# A minibinder against a DUF1963 domain

The binder covered a stretch of β-strands on the DUF1963 domain-containing protein from Pseudodesulfovibrio profundus, along with a neighbouring acidic turn and part of the N-terminal helix. Much of this surface was aromatic or aliphatic. All structures and binding effects described here were computed, and none is an experimental finding.

Target sequence, possibly one domain of the protein: MAEGWKKHESEMPRLCVTEGVPFEDKEIWLHFFVLGTDSHWMAAETDGKGLYFGYAVLGGDYQNAEWGYFRLS

Starting binder, 91 residues: GEDVLELARELGAEEVFRAAAEEFGVSGVTEEIIELFRENLKLLEEAIREYLEEGESDIIVVPVKRMPFAFYPFFIPPEEVVERIRRRYLQ

Predicted starting complex, target first:
């Protein structure tokens, strides 16, 4: 199971594949978070090389949460 | 024994999720969406467990069972649910 999310990642949409899909209908494939920080990244697309497109909430700041590109390494 | 679904029911998360989705006008809260909610709670528990056992990164990764964004932010569990799961595996 340690590598299960990488296999899941290999199947998720590549960058721009969901461009025509409204934000509310884009499917979330990966959810990254850090315990105790209330920081969350919800990815819908990836380049398979560590870049993601998704919705990010940092430190519980839901007012400034936004869709965008992010890396977590 | 307790599981993630029992924790969600105890805290009312499923009922709150359904009611919140309807209040914000998100149509289509079907039994299929509720089942995805249940499945993703199990995946959350598994992800936390794997983090605690293998702990190579500060980041926990949930391989989400393809949930539309309209529904997924309501899925994010309260910190007390996450902490109860953590305590179960650290004792």
């Amino acid at each position: 199971m340690a590598e299960g999310w990488k296999k899941h990642e290999s199947e998720m949409p590549r960058l721009c594949v969901t461009e025509g899909v409204p934000f509310e209908d884009k499917e979330i494939w990966l959810h990254f978070f850090v315990l105790g920080t209330d920081s969350h990244w919800m990815a819908a697309e990836t380049d398979g090389k560590g870049l993601y497109f998704g919705y990010a909430v940092l430190g519980g700041d839901y007012q400034n949460a936004e869709w965008g590109y992010f890396r977590l390494s | 024994g307790e599981d993630v679904l029992e924790l969600a029911r105890e805290l009312g998360a499923e009922e709150v999720f359904r009611a919140a989705a309807e209040e914000f006008g998100v149509s289509g809260v079907t039994e299929e969406i509720i089942e995805l909610f249940r499945e993703n709670l199990k995946l959350l528990e598994e992800a936390i467990r794997e983090y605690l056992e293998e702990g190579e990164s500060d980041i926990i990764v949930v391989p989400v069972k393809r949930m539309p964004f309209a529904f997924y932010p309501f899925f994010i569990p309260p910190e007390e649910v996450v902490e109860r799961i953590r305590r179960r595996y650290l004792q």

In the starting model, binder residues 60–64 paired through their backbone with target W29, H31 and F33. Helix 3 of the binder lay over target F33 and L35, and a loop led from the strand into helix 4, near target E24, I28 and M42. Each mutant was built on the best design so far, the incumbent, and compared with it.

## The paired strand

With P63Y, the binder was predicted to bind the target far less avidly. The strand proline had rested against target H8, and tyrosine reached W29 as well. However, binder V64 lost its backbone hydrogen bond to H8, and helix 4 lost contacts with target F23 and I28. The large ring may have displaced its neighbours. The starting design was kept.

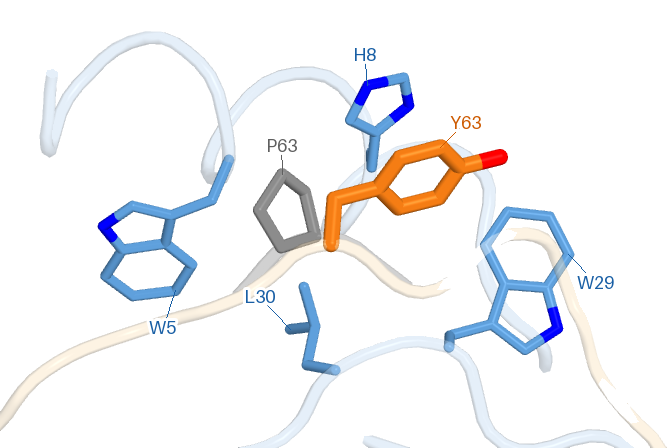
P63Y near target W5, H8, W29 and L30, with the old side chain gray, the new one orange and target residues blue. Dashes in these pictures mark polar contacts in a single prediction; the text counts only contacts that most of the models share.

For E50G with V61P, predicted binding held roughly steady. E50, in helix 3, had only grazed target M1, and glycine made no stable contact. In the strand, proline lay against target W5 and F32 as valine had, which suggests that either compact nonpolar residue suited these rings. Neither mutation was retained.

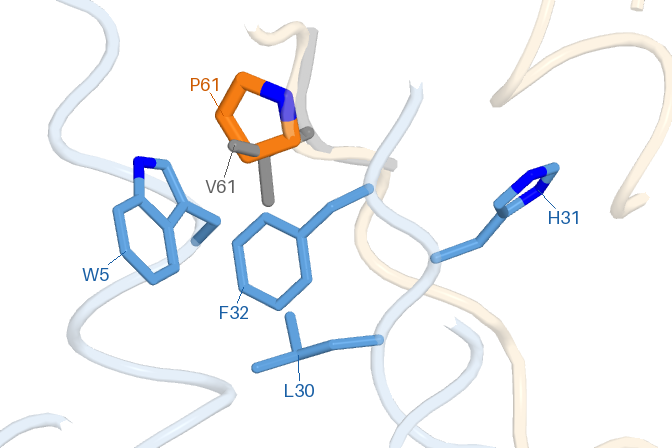
V61P beside target W5, L30, H31 and F32.

## The loop and helix 4

Introducing E54I and M67K greatly decreased the binder's predicted affinity. Position 54, in helix 3, was marginal to the interface with either residue. In the loop, M67 had formed a backbone hydrogen bond with target I28, whereas lysine lacked it and merely brushed K26, E27 and I28. Binder V64 also lost contact with target H31. A loosened loop could explain the decline, although the two mutations were not separated. Both were discarded.

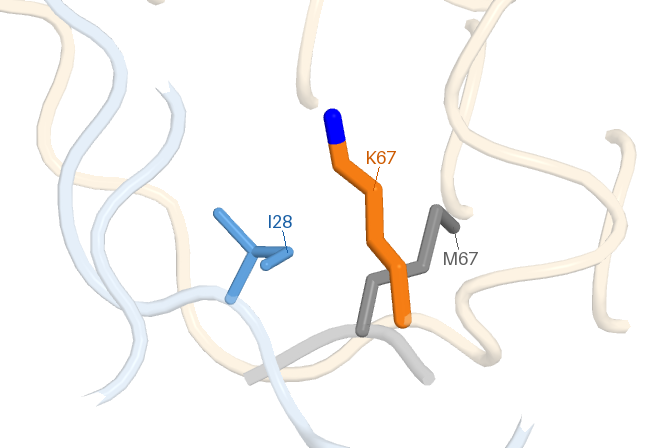
M67K next to target I28.

Introducing Y72F left the computed affinity about where it was. This helix 4 tyrosine had touched target I28, H31 and M42 and formed a hydrogen bond with H31. Phenylalanine gave up that bond and settled against M42 and Y55, so the hydroxyl seemed dispensable when the ring remained. The incumbent kept its tyrosine.

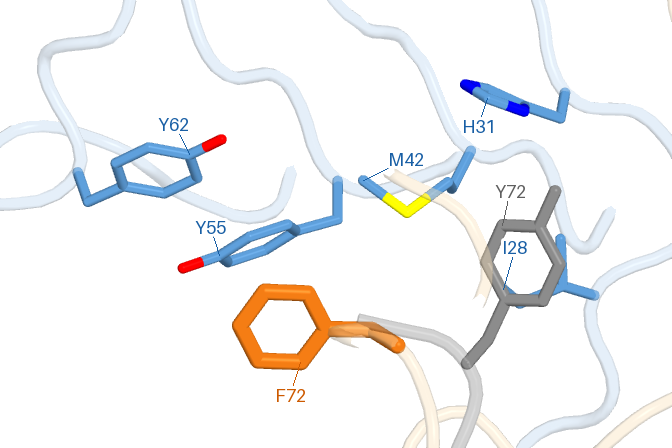
Y72F among target I28, H31, M42, Y55 and Y62.

Taken together, L44K and F69L appeared neutral for predicted binding. In helix 3, lysine lay against target F33 as leucine had, presumably through its aliphatic stem. In helix 4, leucine no longer reached target F23, but it kept contact with E24, I28, Y55 and W67 and added a backbone hydrogen bond to E24. A smaller hydrophobic residue thus seemed adequate in this pairing, which was not adopted.

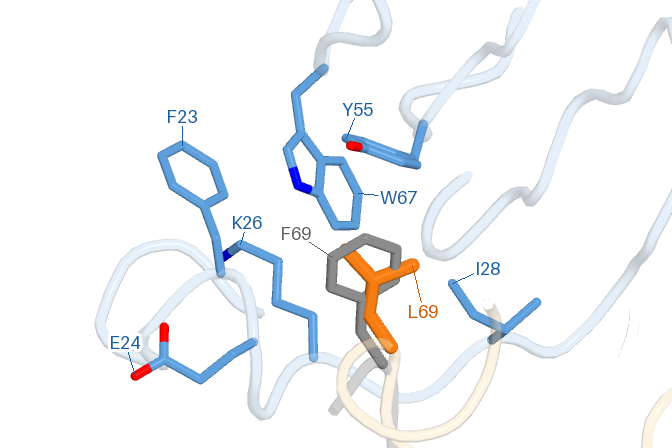
F69L amid target F23, E24, K26, I28, Y55 and W67.

With V26I and P68K, the binder was expected to bind far more avidly. Loop position 26 had no lasting target contact as either valine or isoleucine. P68 had skimmed target residues 24–27, whereas lysine lay against D25 and formed a salt bridge with it. Binder E2 also gained contact with target L35, and binder I76 and P78 with target Y62. A positive charge beside the acidic turn is a plausible cause, but V26I may have contributed. This mutant became the incumbent, and both mutations were carried forward.

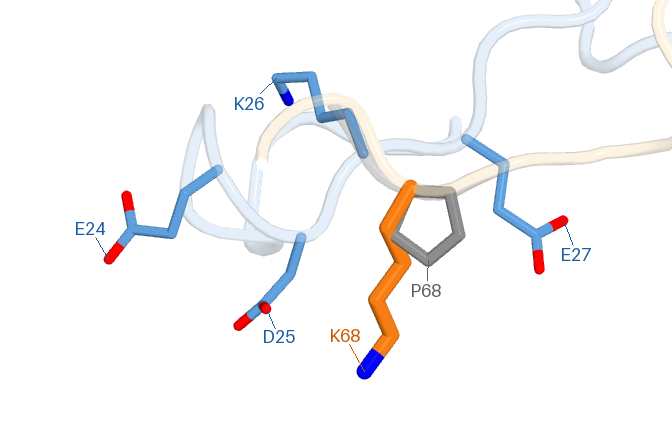
P68K beside target E24, D25, K26 and E27.

## From the strand to helix 4

For V62I, predicted binding deteriorated relative to the new incumbent. Both residues made the strand's backbone hydrogen bond to target H31 and touched H31 and F33, and the mutant even added a contact between binder I48 and target L35. The contacts did not explain the decline, and valine stayed.

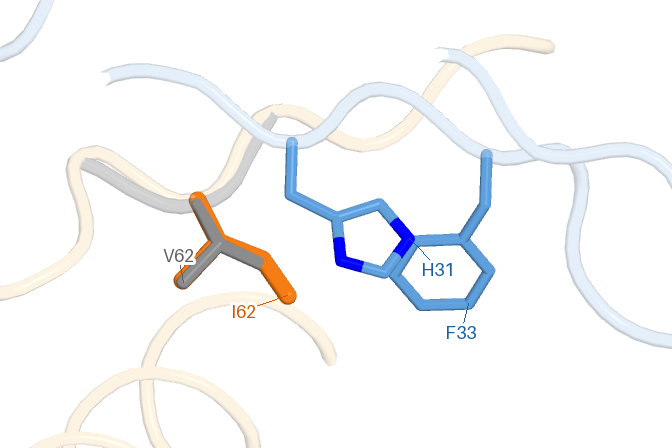
V62I against target H31 and F33.

Introducing E54L and M67Y decreased the modelled affinity. Leucine in helix 3 gave up a faint contact with target M1. Tyrosine preserved the loop's backbone hydrogen bond to target I28 and added packing against that residue, so preserving the bond was not enough to protect this mutant. The contacts offered no clear cause, and the pair was dropped.

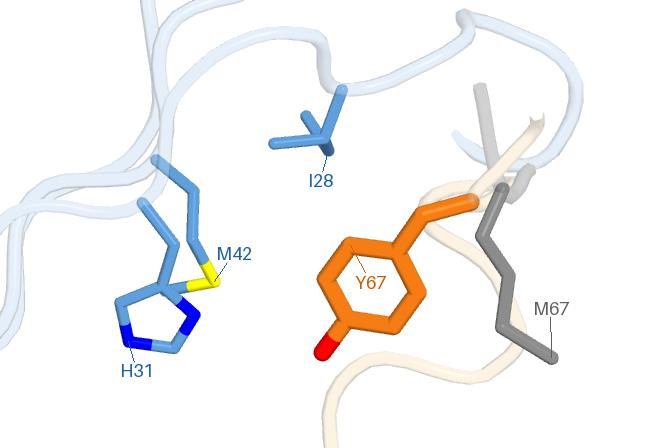
M67Y near target I28, H31 and M42.

Introducing Y72E sharply lowered the predicted affinity. Of the tyrosine's target partners, I28, H31 and M42, glutamate kept only M42. Elsewhere, binder I76 lost its backbone hydrogen bond to target Y62, and binder E79 sat close to the like-charged target D38. Since phenylalanine had been tolerated, the likely cost lay in replacing a ring with a charge on a largely nonpolar patch. The incumbent was unchanged.

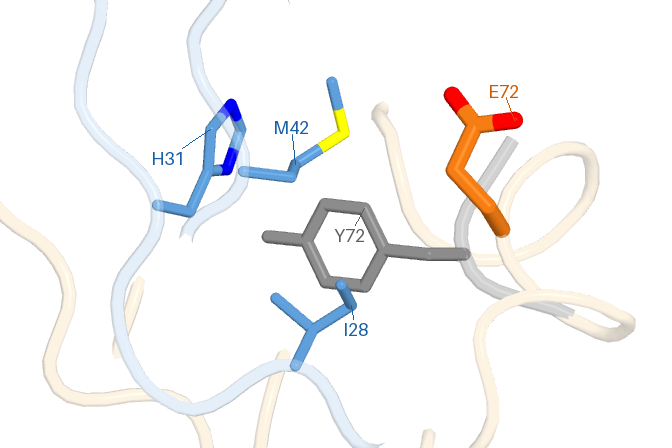
Y72E facing target I28, H31 and M42.

Taken together, I60Y and P63S appeared to disfavor binding strongly in the model. Tyrosine kept the strand's backbone hydrogen bond to target F33 and its contacts with F33 and L35, while serine touched W5 in addition to H8. No lost contact accounted for the result. Both replacements of P63 had fared poorly, hinting that proline's rigidity mattered, but I60Y could equally have been responsible here. Neither was kept.

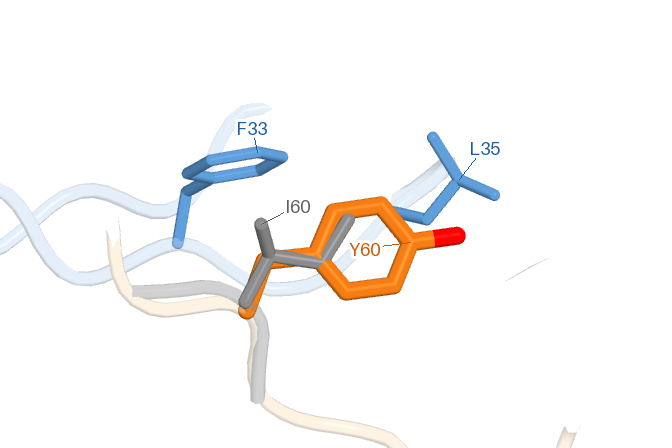
I60Y against target F33 and L35.

With R66Q and M67D, the binder was predicted to bind less avidly. Glutamine replaced the loop's salt bridge to target E27 with uncharged contacts to E27 and W29. Aspartate retained the backbone hydrogen bond to target I28, while binder V64 lost contact with target L30 and H31. Both mutations made the loop more negative near an acidic surface, which may have been unfavorable, though their shares were unknown. The incumbent stood.

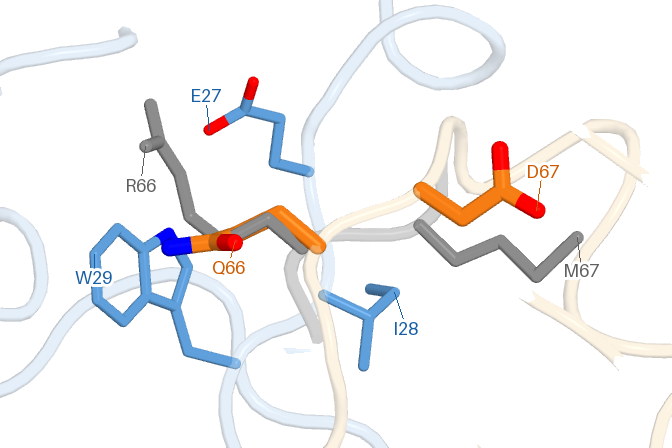
R66Q and M67D near target E27, I28 and W29.

For R66E with Y72H, predicted binding fell far below the incumbent's. Glutamate lost the salt bridge and made only slight contact with target E27, whose charge it shared. Histidine reproduced the tyrosine's contacts with target I28, H31 and M42, including the hydrogen bond, but binder I76 and P78 lost their hold on target Y62. Charge repulsion, the smaller and more polar ring, or both could have been at work. The mutant was set aside.

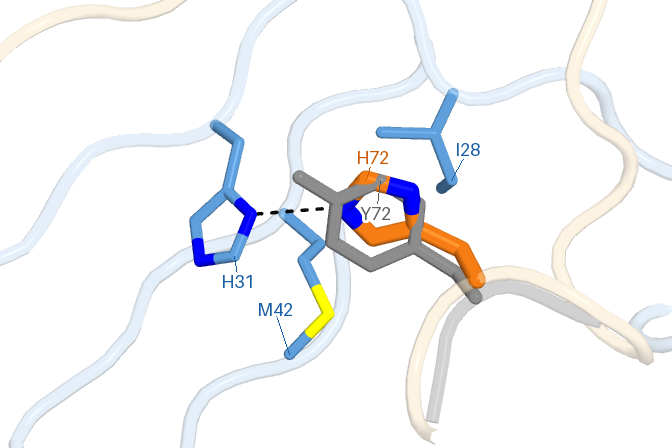
Y72H beside target I28, H31 and M42.

## Helix 3 and the surrounding interface

Introducing L44Y increased the binder's predicted affinity. Leucine in helix 3 had touched only target F33, whereas tyrosine also reached H31 and formed a hydrogen bond with it. An aromatic ring tipped with a hydroxyl plausibly suited this adjacent phenylalanine and histidine. Binder Y72 gained contact with target Y55, and the improvement came even though binder R66 lost its salt bridge and V64 lost contact with target L30 and H31. L44Y joined V26I and P68K in the incumbent.

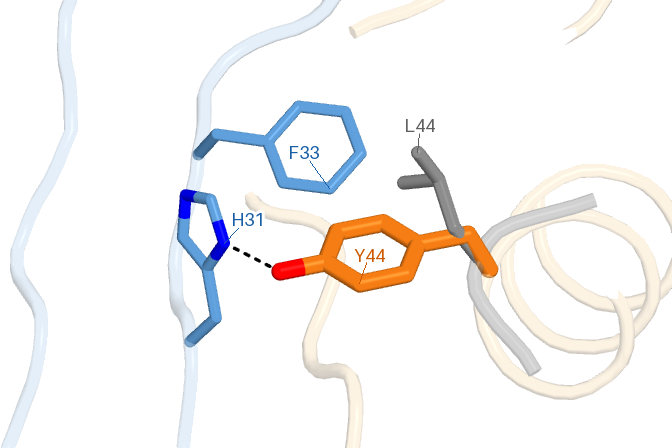
L44Y against target H31 and F33.

Introducing R66Y and Y72N lowered the computed affinity by a wide margin. Loop position 66 was at the fringe of target E27 both before and after. Y72 had by now been lying against target M42 and Y55, while asparagine scarcely reached M42, and binder F69 lost contact with target F23. As with glutamate, loss of the nonpolar ring was a likely cause, although R66Y was not tested alone. Both mutations were rejected.

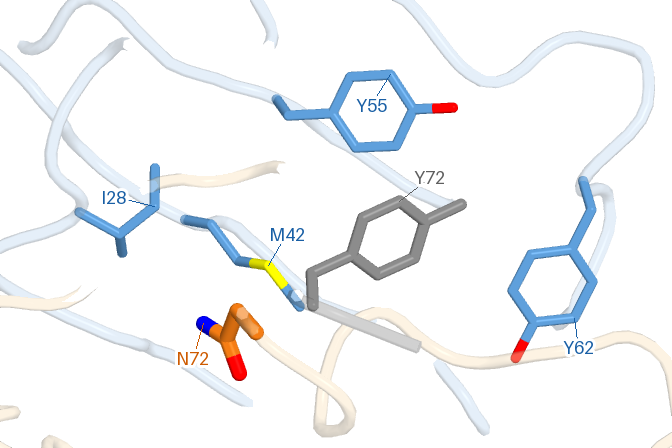
Y72N near target I28, M42, Y55 and Y62.

Taken on its own, Y44W appeared strongly unfavorable for predicted binding. Tryptophan still touched target H31 and F33 but made no hydrogen bond to H31, and binder Y72 shifted from target Y55 toward I28. Leucine and lysine had also lacked that bond, so the size of the drop suggests that the bulkier ring fitted poorly as well. Y44 remained.

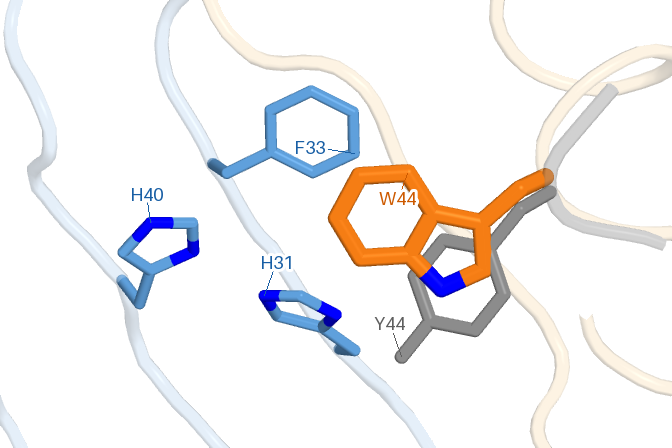
Y44W beside target H31, F33 and H40.

With I60V and V61I, the binder was expected to bind much as before. At strand position 60, valine kept the backbone hydrogen bond and packing with target F33 but fell short of L35. At 61, isoleucine met target W5 and F32 as valine had. Modest size changes among branched hydrophobic residues seemed tolerable, and the incumbent was retained.

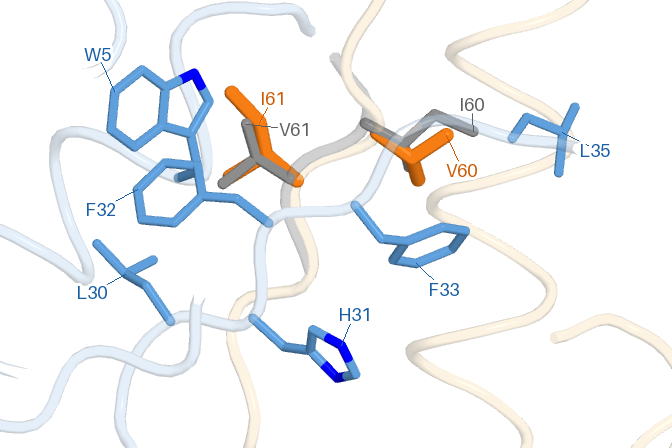
I60V and V61I along target W5, L30, H31, F32, F33 and L35.

## What the target favored

The best design overall carried V26I, L44Y and P68K. It was predicted to bind far better than the starting binder, and its interface was modelled with confidence.

Final binder: GEDVLELARELGAEEVFRAAAEEFGISGVTEEIIELFRENLKLYEEAIREYLEEGESDIIVVPVKRMKFAFYPFFIPPEEVVERIRRRYLQ

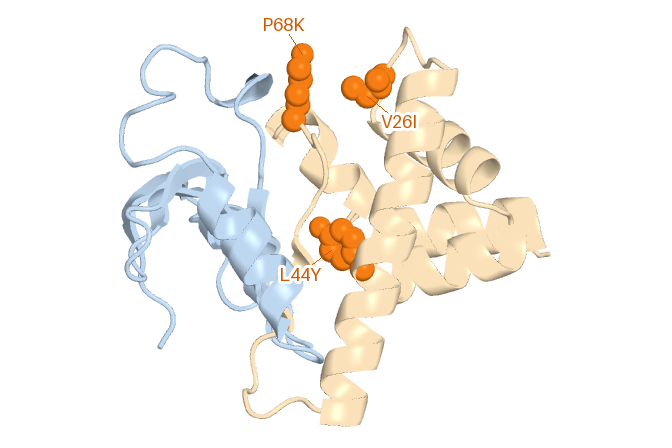
The whole final complex, with the target pale blue, the binder pale orange and side chains that differ from the start as orange spheres.

The predictions favored a binder strand paired with target W29, H31 and F33 and lined with compact nonpolar side chains: isoleucine or valine at 60, valine, isoleucine or proline at 61, valine at 62 and proline at 63. Over target H31 and F33, they favored tyrosine at binder position 44, which supplied both packing and a hydrogen bond.

In helix 4, they favored a hydrophobic residue at 69, facing target I28, Y55 and W67, and tyrosine or phenylalanine at 72, against target M42. Lysine at 68, beside target D25, belonged to the largest gain, although it was never separated from V26I and its salt bridge was absent from the final model.

The single mutations to avoid, by these predictions, were isoleucine at 62, tyrosine at 63, tryptophan at 44 and glutamate at 72. Histidine or asparagine at 72, acidic residues at 66 or 67 and other replacements of M67 also accompanied weaker predicted binding, but each came with a second mutation, leaving its own effect uncertain.